Side-chain requirements for an antibody Fv against an archaeal oxidoreductase

The site on this NAD(P)-dependent oxidoreductase from a Candidatus Bathyarchaeota archaeon poses a mixed chemical problem. Nonpolar helical side chains lie among acidic and basic ones, so a binder has to cover a greasy surface without stranding the charges around it. All structures and effects described here are computed, and none has been checked by experiment.

Target sequence: MTKLGILGLGKMGSAFALNLLLKGHEVHVYNRSKERLRELVAKGAIAHPSPYELGKSVDVVVTSLTDQDVVEIIVMGKDGALHGMKRGALWIEMSTIDPDASHQASKQRSQGSIGLMPQS

Starting Fv: VH: EVQLVESGAEVKKPGASVKVSCKASGYDDDYSPLHWVRQAPGQRLEWMGWIIPKKGKAKYSQKFQDRVTITRDTSASTAYMELSSLRSEDTAIYYCARLLESDDYSEERLQEQGLGYWGQGTLVTVSS VL: QSALTQPASVSGSPGQSITISCTGTSSDVEDGDSVSWFQQHPGKAPKLMLYDASIRPSGVSSRFSGSKSGNTASLTISGLQAEDEADYYCSSTVDYFIYVFGGGTKLTVL

In silico complex, binder last:
Amino acid sequence: MTKLGILGLGKMGSAFALNLLLKGHEVHVYNRSKERLRELVAKGAIAHPSPYELGKSVDVVVTSLTDQDVVEIIVMGKDGALHGMKRGALWIEMSTIDPDASHQASKQRSQGSIGLMPQS
Amino acid sequence: EVQLVESGAEVKKPGASVKVSCKASGYDDDYSPLHWVRQAPGQRLEWMGWIIPKKGKAKYSQKFQDRVTITRDTSASTAYMELSSLRSEDTAIYYCARLLESDDYSEERLQEQGLGYWGQGTLVTVSS
Amino acid sequence: QSALTQPASVSGSPGQSITISCTGTSSDVEDGDSVSWFQQHPGKAPKLMLYDASIRPSGVSSRFSGSKSGNTASLTISGLQAEDEADYYCSSTVDYFIYVFGGGTKLTVL
Repeated sequence: MTKLGILGLGKMGSAFALNLLLKGHEVHVYNRSKERLRELVAKGAIAHPSPYELGKSVDVVVTSLTDQDVVEIIVMGKDGALHGMKRGALWIEMSTIDPDASHQASKQRSQGSIGLMPQS
Repeated sequence: EVQLVESGAEVKKPGASVKVSCKASGYDDDYSPLHWVRQAPGQRLEWMGWIIPKKGKAKYSQKFQDRVTITRDTSASTAYMELSSLRSEDTAIYYCARLLESDDYSEERLQEQGLGYWGQGTLVTVSS
Repeated sequence: QSALTQPASVSGSPGQSITISCTGTSSDVEDGDSVSWFQQHPGKAPKLMLYDASIRPSGVSSRFSGSKSGNTASLTISGLQAEDEADYYCSSTVDYFIYVFGGGTKLTVL
């Protein structure tokens, strides 16, 4: 079973995390605001104290933030998810994922990017 | 060891601009933002904005966005804050600040470590 | 708009414990967030005493402790010493890497 991590629990990120939980996936979450974490933890999500710690625990990291510069900080910075991620893990920027479908196509994709972890 | 060294005090007239520099040394994470925070006499600290040194991208407080420009010179590890159209209420100490860095050998890395590194402050006085 | 409220002043005698509160408003607080506390002596830059409500940076005395309950964070200083006399500011993030600061609390050691 693929372990999924969601960085950012705004409206889109929370909805995506909730949908995955309802479908029985193992969902890991991080958000700056701990209040939003509590709702998802009550529904079975596993919260982490940092993007780095979340990255250590999952196979796929999904970022769901509106500010792309903030995404770069929390993924690429020293304490970012990238530095915790396992070999072969995948980074997906949320704007490239349709929350209601299993494939990643949408009319809104032009704002997103897909980052991949190097395979060793 | 991390050090943030700011430029010296400035005296300006209303309507002028001021540019304060902050030279950072010993800091490893150039994706981590460098922040600017000011403090008027007897008043609270006030966040002005940040810059990502690696990318040169800046973000500004809504209060200051029309008058502040934050830049950097990556070759010298120096960031700059320029405030234009100065008013007497802009008299303040201007600080640069950066987040603490995590120890790579820690068993657990926590979220943002707090603004643990501060410049010495630059007094800008605006008087007619 | 986020706002952080602190008492204007607190006082205590050497050896006592004191607590400084920092309260966010309900309209602005998604505030399990990284609450920080800063000590500032006159003419000096702020010094980070606690982050994430309760974690001490290296070199900060264990006399400084923090907690958070609901929308209120607390800084407690035990074994009060004359050197603790300073201004104390709380801060919180209102979005990633965007800070708001409290109005400050002047601590007097009698």

Antibody residues are marked HC (heavy chain) or LC (light chain) and numbered sequentially along each chain. Unmarked residues belong to the target. Each candidate is made from and compared with the incumbent, the best design up to that point.

At the outset, HC P33, HC W50, HC I52, LC Y96 and LC F97 cover the helical patch of V70, I73 and I74. CDR-H2 lysines pair with D67, D69 and E72, CDR-H3 reaches S50, E53, K78 and D79, and light-chain aspartates pair with R32 and K34.

With HC P33I/LC F97V, predicted affinity falls sharply. In the incumbent, HC P33 in CDR-H1 rests on I73, and LC F97 in CDR-L3 covers V70, I73 and I74. The candidate has no reliable pose, so its contacts cannot be read. Both replacements are nonpolar, which suggests that shape matters here, although their effects cannot be separated.

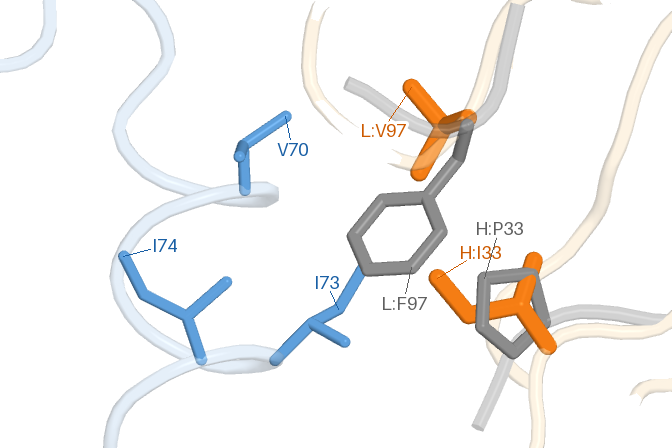
HC P33I/LC F97V laid onto the earlier pose near V70, I73 and I74, with old side chains gray, new ones orange and target residues blue. The close-ups each come from a single predicted structure, whose polar contacts are dashed; the text follows the consensus of the predictions, so the two can differ.

HC Q111F makes the modelled interaction stronger and becomes the incumbent. This CDR-H3 glutamine hydrogen-bonds to Y30 and lies against Y30 and S50. Phenylalanine gives up the hydrogen bond but keeps both neighbours and adds P51 and I74, while LC F97 loses its contact with I74. The ring probably fills a largely nonpolar recess better than the amide does.

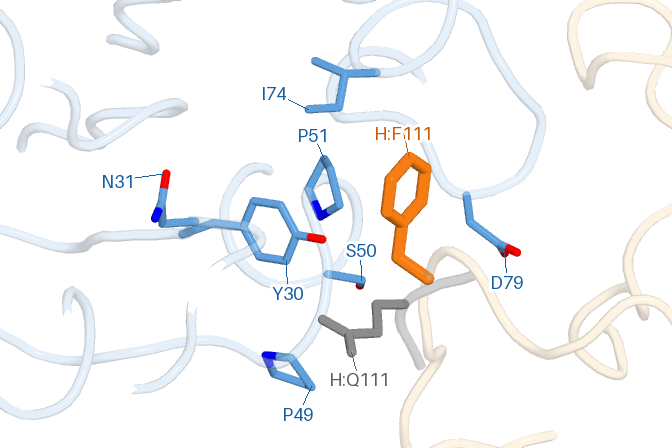
HC Q111F with nearby target residues including Y30, S50, P51 and I74.

HC E108I leaves predicted affinity about the same and is not kept. The CDR-H3 glutamate touches P49 and E53, whereas isoleucine touches only E53. Removing an acid from beside another acid might be expected to help, but the lost contact may offset any benefit.

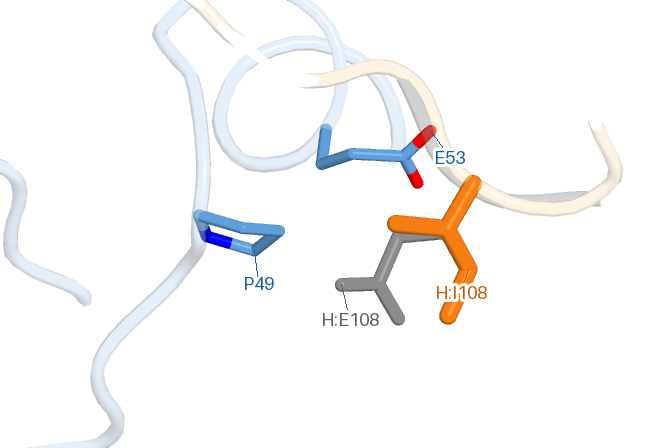
HC E108I beside P49 and E53.

Under LC F97M, the modelled interaction gets much weaker. The phenylalanine sits on V70 and I73, and with methionine no dependable pose emerges. A flexible nonpolar chain appears to be a poor substitute for a flat, rigid ring.

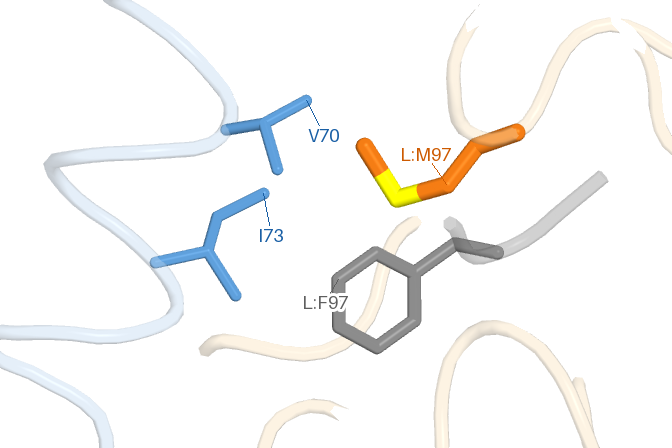
LC F97M beside V70 and I73.

LC F97Y also brings a steep fall in predicted affinity. Tyrosine keeps the contact with I73 but loses V70, and the salt bridge from HC K57 to D69 disappears. The added hydroxyl may be hard to accommodate, implying that this position needs a close fit as well as a ring.

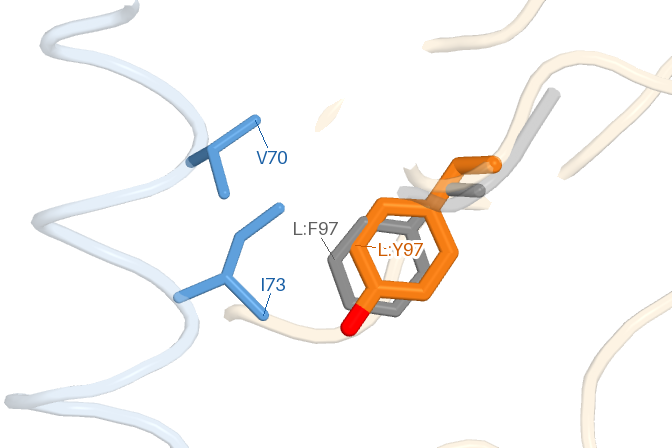
LC F97Y beside V70 and I73.

Predicted affinity rises with HC Y105S/LC S34N, and both mutations are carried forward. Neither position, in CDR-H3 and CDR-L1 respectively, touches the target consistently before or after. The contacts do not explain the gain, and neither mutation can be credited alone.

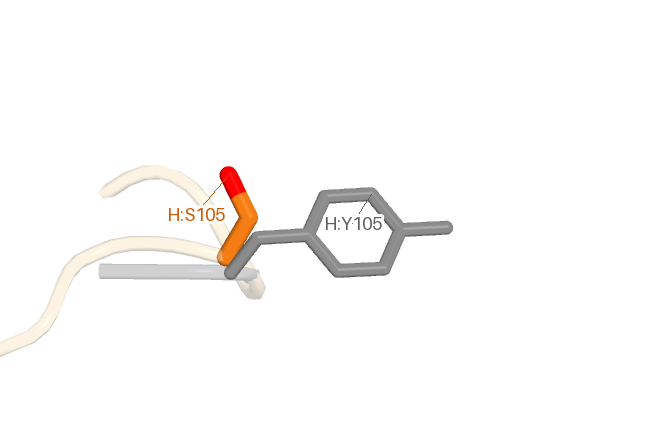
HC Y105S, with no target residue close enough to be drawn.

HC P53L/K57R/L110R has no clear effect on the modelled interaction, so the incumbent stays. In CDR-H2, HC R57 adds a salt bridge to D69, which the lysine now only lies against, and HC position 53 remains without steady contact. HC position 110 in CDR-H3 grazes P49, S50 and D79 with either side chain. HC F111 gains I73 while HC I52 loses D69, so gains and losses may cancel.

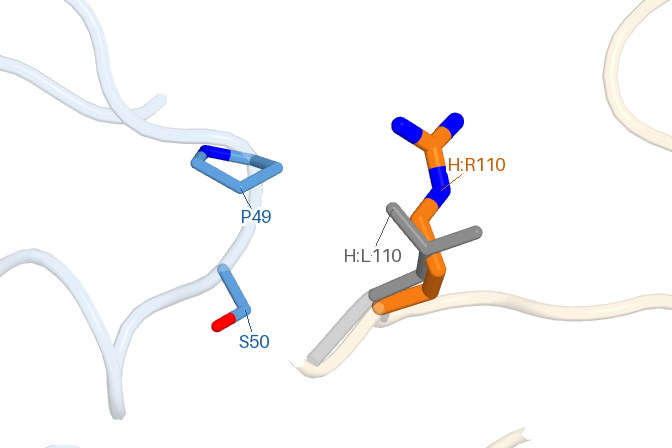
HC L110R near P49 and S50.

For HC P33V/L110N, predicted affinity falls. Valine still touches I73, and asparagine skims the same residues as leucine. Elsewhere HC I52 loses D69, while HC Y31, HC W50 and LC D31 pick up E72, I73 and S33 respectively. These shifts offer no clear cause. Loss of proline's backbone constraint is one possibility, but it is not isolated.

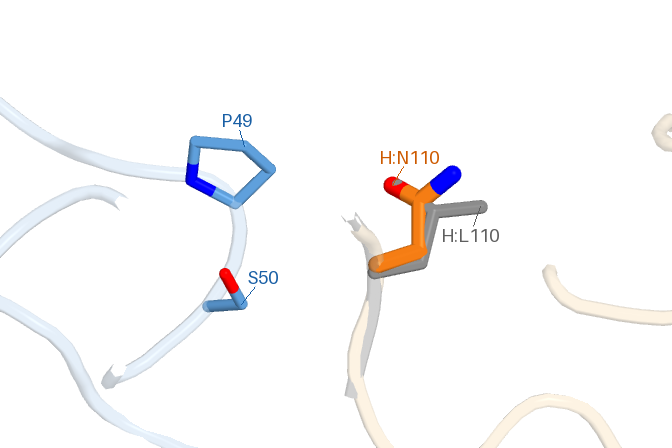
HC L110N near P49 and S50.

The modelled interaction gets weaker with HC D29Y/F111L. HC D29 in CDR-H1 lies against G77 and K78 and hydrogen-bonds to the K78 backbone, and tyrosine retains none of this. HC L111 keeps Y30, P51 and I74 but not the ring's contacts with S50 and D79. The salt bridge from LC D52 to K34 also goes, and a few contacts gained elsewhere apparently do not compensate. Either mutation could be responsible.

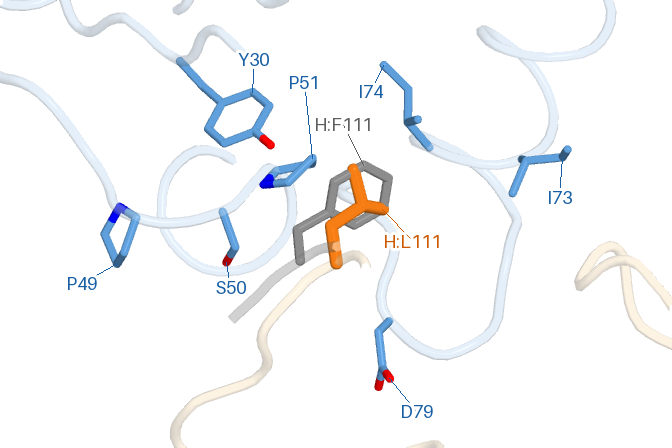
HC F111L with target residues including Y30, S50, P51, I74 and D79.

HC K57Y/S102L/F111V lowers predicted affinity by a wide margin. HC Y57 touches D69 and E72 but offers them no positive charge. In CDR-H3, HC L102 keeps the backbone hydrogen bond to K78 but loses the serine's bond to D79. HC V111 reaches only P51, and HC E108 and HC R109 both let go of E53. An underfilled recess and lost polar contacts plausibly share the blame.

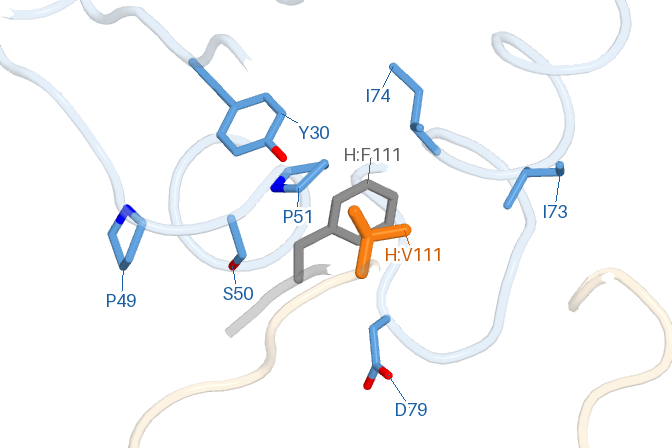
HC F111V with target residues including Y30, P51, I73 and I74.

HC K57R alone leaves the modelled interaction essentially unchanged and is set aside. Arginine keeps the lysine's contact with D69 and adds a salt bridge. Such a pair may gain little when it has to compete with water.

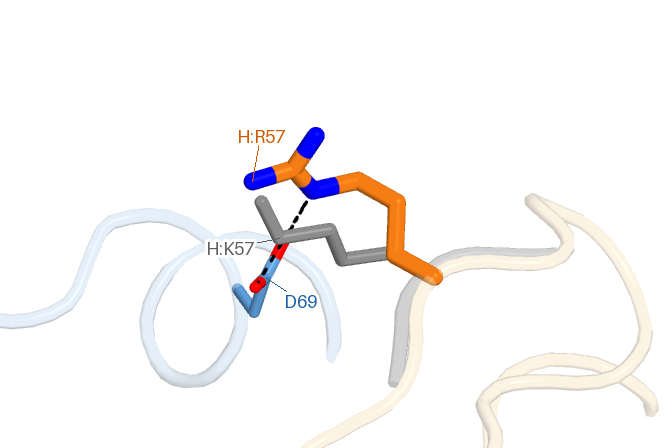
HC K57R beside D69.

With HC K57R/E108I/L110R, predicted affinity rises, and all three mutations enter the incumbent. HC R57 pairs with D69, HC I108 retains both P49 and E53, and HC R110 remains at the fringe of P49, S50 and D79. HC W50 gains D69, although HC E101 comes close to the like-charged D79. Each mutation has already appeared in a neutral candidate, so the benefit may depend on the combination. Together they make the binder more positive, which could suit the surrounding acids.

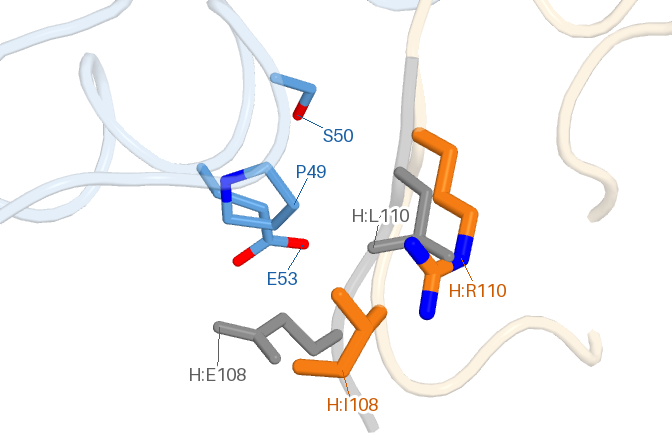
HC E108I/L110R near P49, S50 and E53.

HC P33E makes the modelled interaction far weaker. Proline's contact with I73 gives way to a complex that cannot be placed with confidence. Glutamate would bring a charge against a nonpolar side chain and free the backbone, and either could be costly.

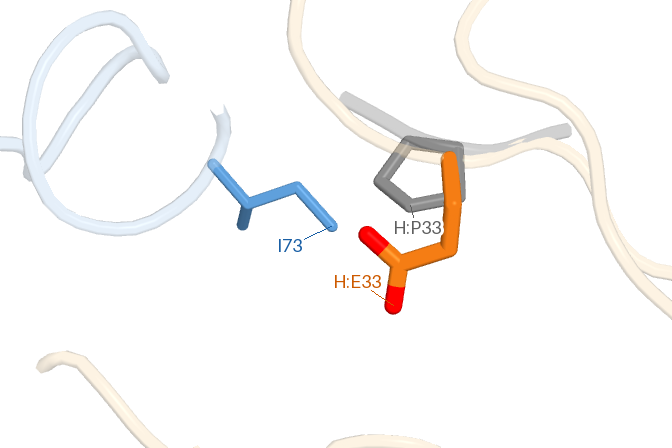
HC P33E beside I73.

Predicted affinity holds roughly level with LC D31L, which is not adopted. This CDR-L1 aspartate forms a backbone-to-backbone hydrogen bond with K34 but sits near the like-charged E35. Leucine makes no lasting contact, so relief of repulsion may balance the lost bond.

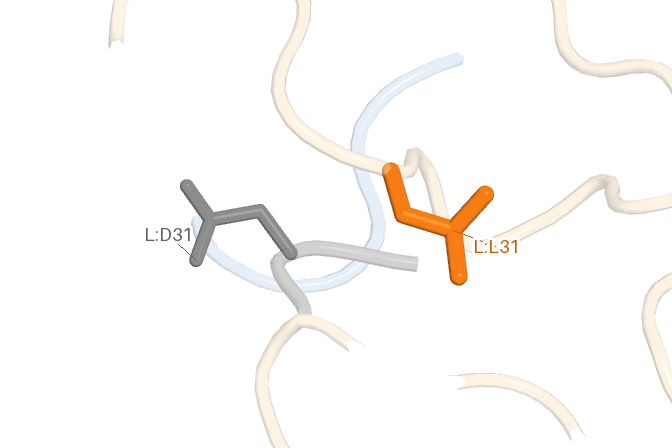
LC D31L, shown with the old binder laid onto the new pose and no target residue close enough to be drawn.

HC R57V/HC E101D/LC Y96I produces a large fall in predicted affinity. HC V57 still touches D69 but cannot form the salt bridge, and HC W50 loses D69. HC D101 in CDR-H3 gains a salt bridge with K78 and is no longer close to D79. In CDR-L3, LC I96 keeps R32, V70 and I74 but loses L65 and the tyrosine's hydrogen bond to the R32 backbone. The losses seem to outweigh the new ion pair, though their shares are unknown.

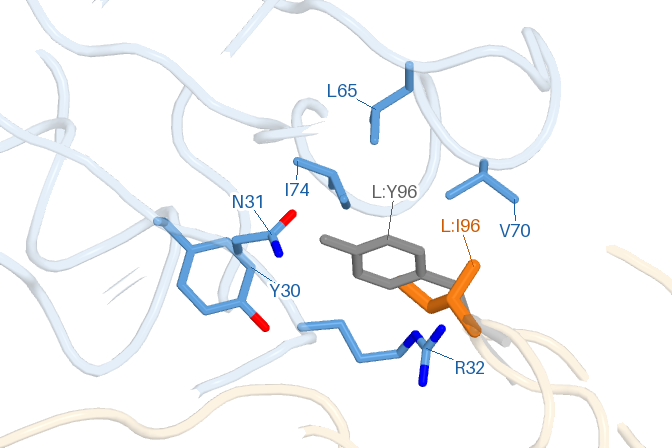
LC Y96I with target residues including R32, L65, V70 and I74.

With LC D31R/G32V/Y96E, the modelled interaction gets weaker. LC R31 loses the backbone bond to K34, and LC V32 lacks even the glycine's faint contact with R32 and K34. LC E96 gives up R32, L65 and I74, keeps V70 and lands beside the like-charged D67. CDR-H3 contacts also rearrange, with HC D104 pairing with K78 as HC E101 leaves it. An acid in the tyrosine's mostly nonpolar seat is a likely cause, but the mutations are not separated.

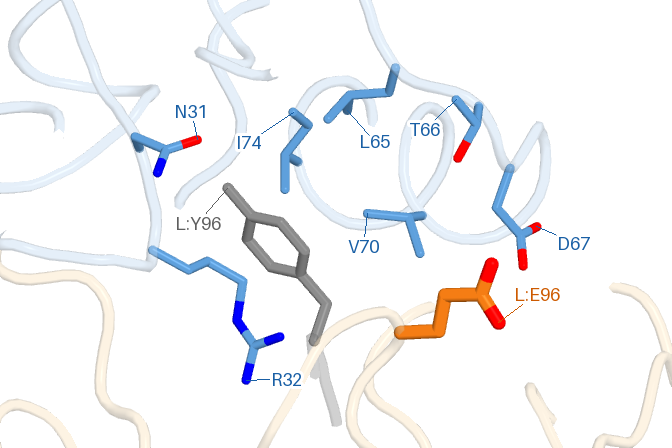
LC Y96E with target residues including R32, L65, D67, V70 and I74.

The best design carries HC K57R/Y105S/E108I/L110R/Q111F and LC S34N. Its predicted affinity is far above that of the start, and its interface is modelled with confidence.

Final Fv: VH: EVQLVESGAEVKKPGASVKVSCKASGYDDDYSPLHWVRQAPGQRLEWMGWIIPKKGRAKYSQKFQDRVTITRDTSASTAYMELSSLRSEDTAIYYCARLLESDDSSEIRRFEQGLGYWGQGTLVTVSS VL: QSALTQPASVSGSPGQSITISCTGTSSDVEDGDNVSWFQQHPGKAPKLMLYDASIRPSGVSSRFSGSKSGNTASLTISGLQAEDEADYYCSSTVDYFIYVFGGGTKLTVL

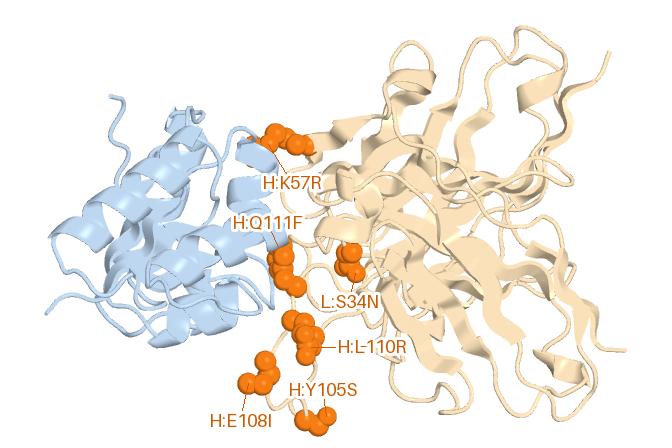
The whole final complex, with the target pale blue, the binder pale orange and side chains that differ from the start as orange spheres.

The predictions favor closely fitted rings over the target's nonpolar surface. The clearest cases are phenylalanine at HC 111, spanning Y30, P51, I73 and I74, and phenylalanine at LC 97 and proline at HC 33, both against I73. On evidence from combined mutations only, they also favor tyrosine at LC 96 for R32, L65, V70 and I74, aspartate at HC 29 for the K78 backbone, serine at HC 102 for D79, and a basic residue at HC 57 for D69.

Around this core, the model retains salt bridges from HC K59 to D67, HC R109 to D79 and LC D52 to K34, though none of these positions is varied. HC I108 and HC R110 are favored only together with HC R57, and the HC S105/LC N34 pair is favored for reasons the contacts do not reveal. The changes to avoid, according to the predictions, are methionine or tyrosine at LC 97, acids facing the nonpolar patch and, less certainly, smaller aliphatic side chains in place of the rings.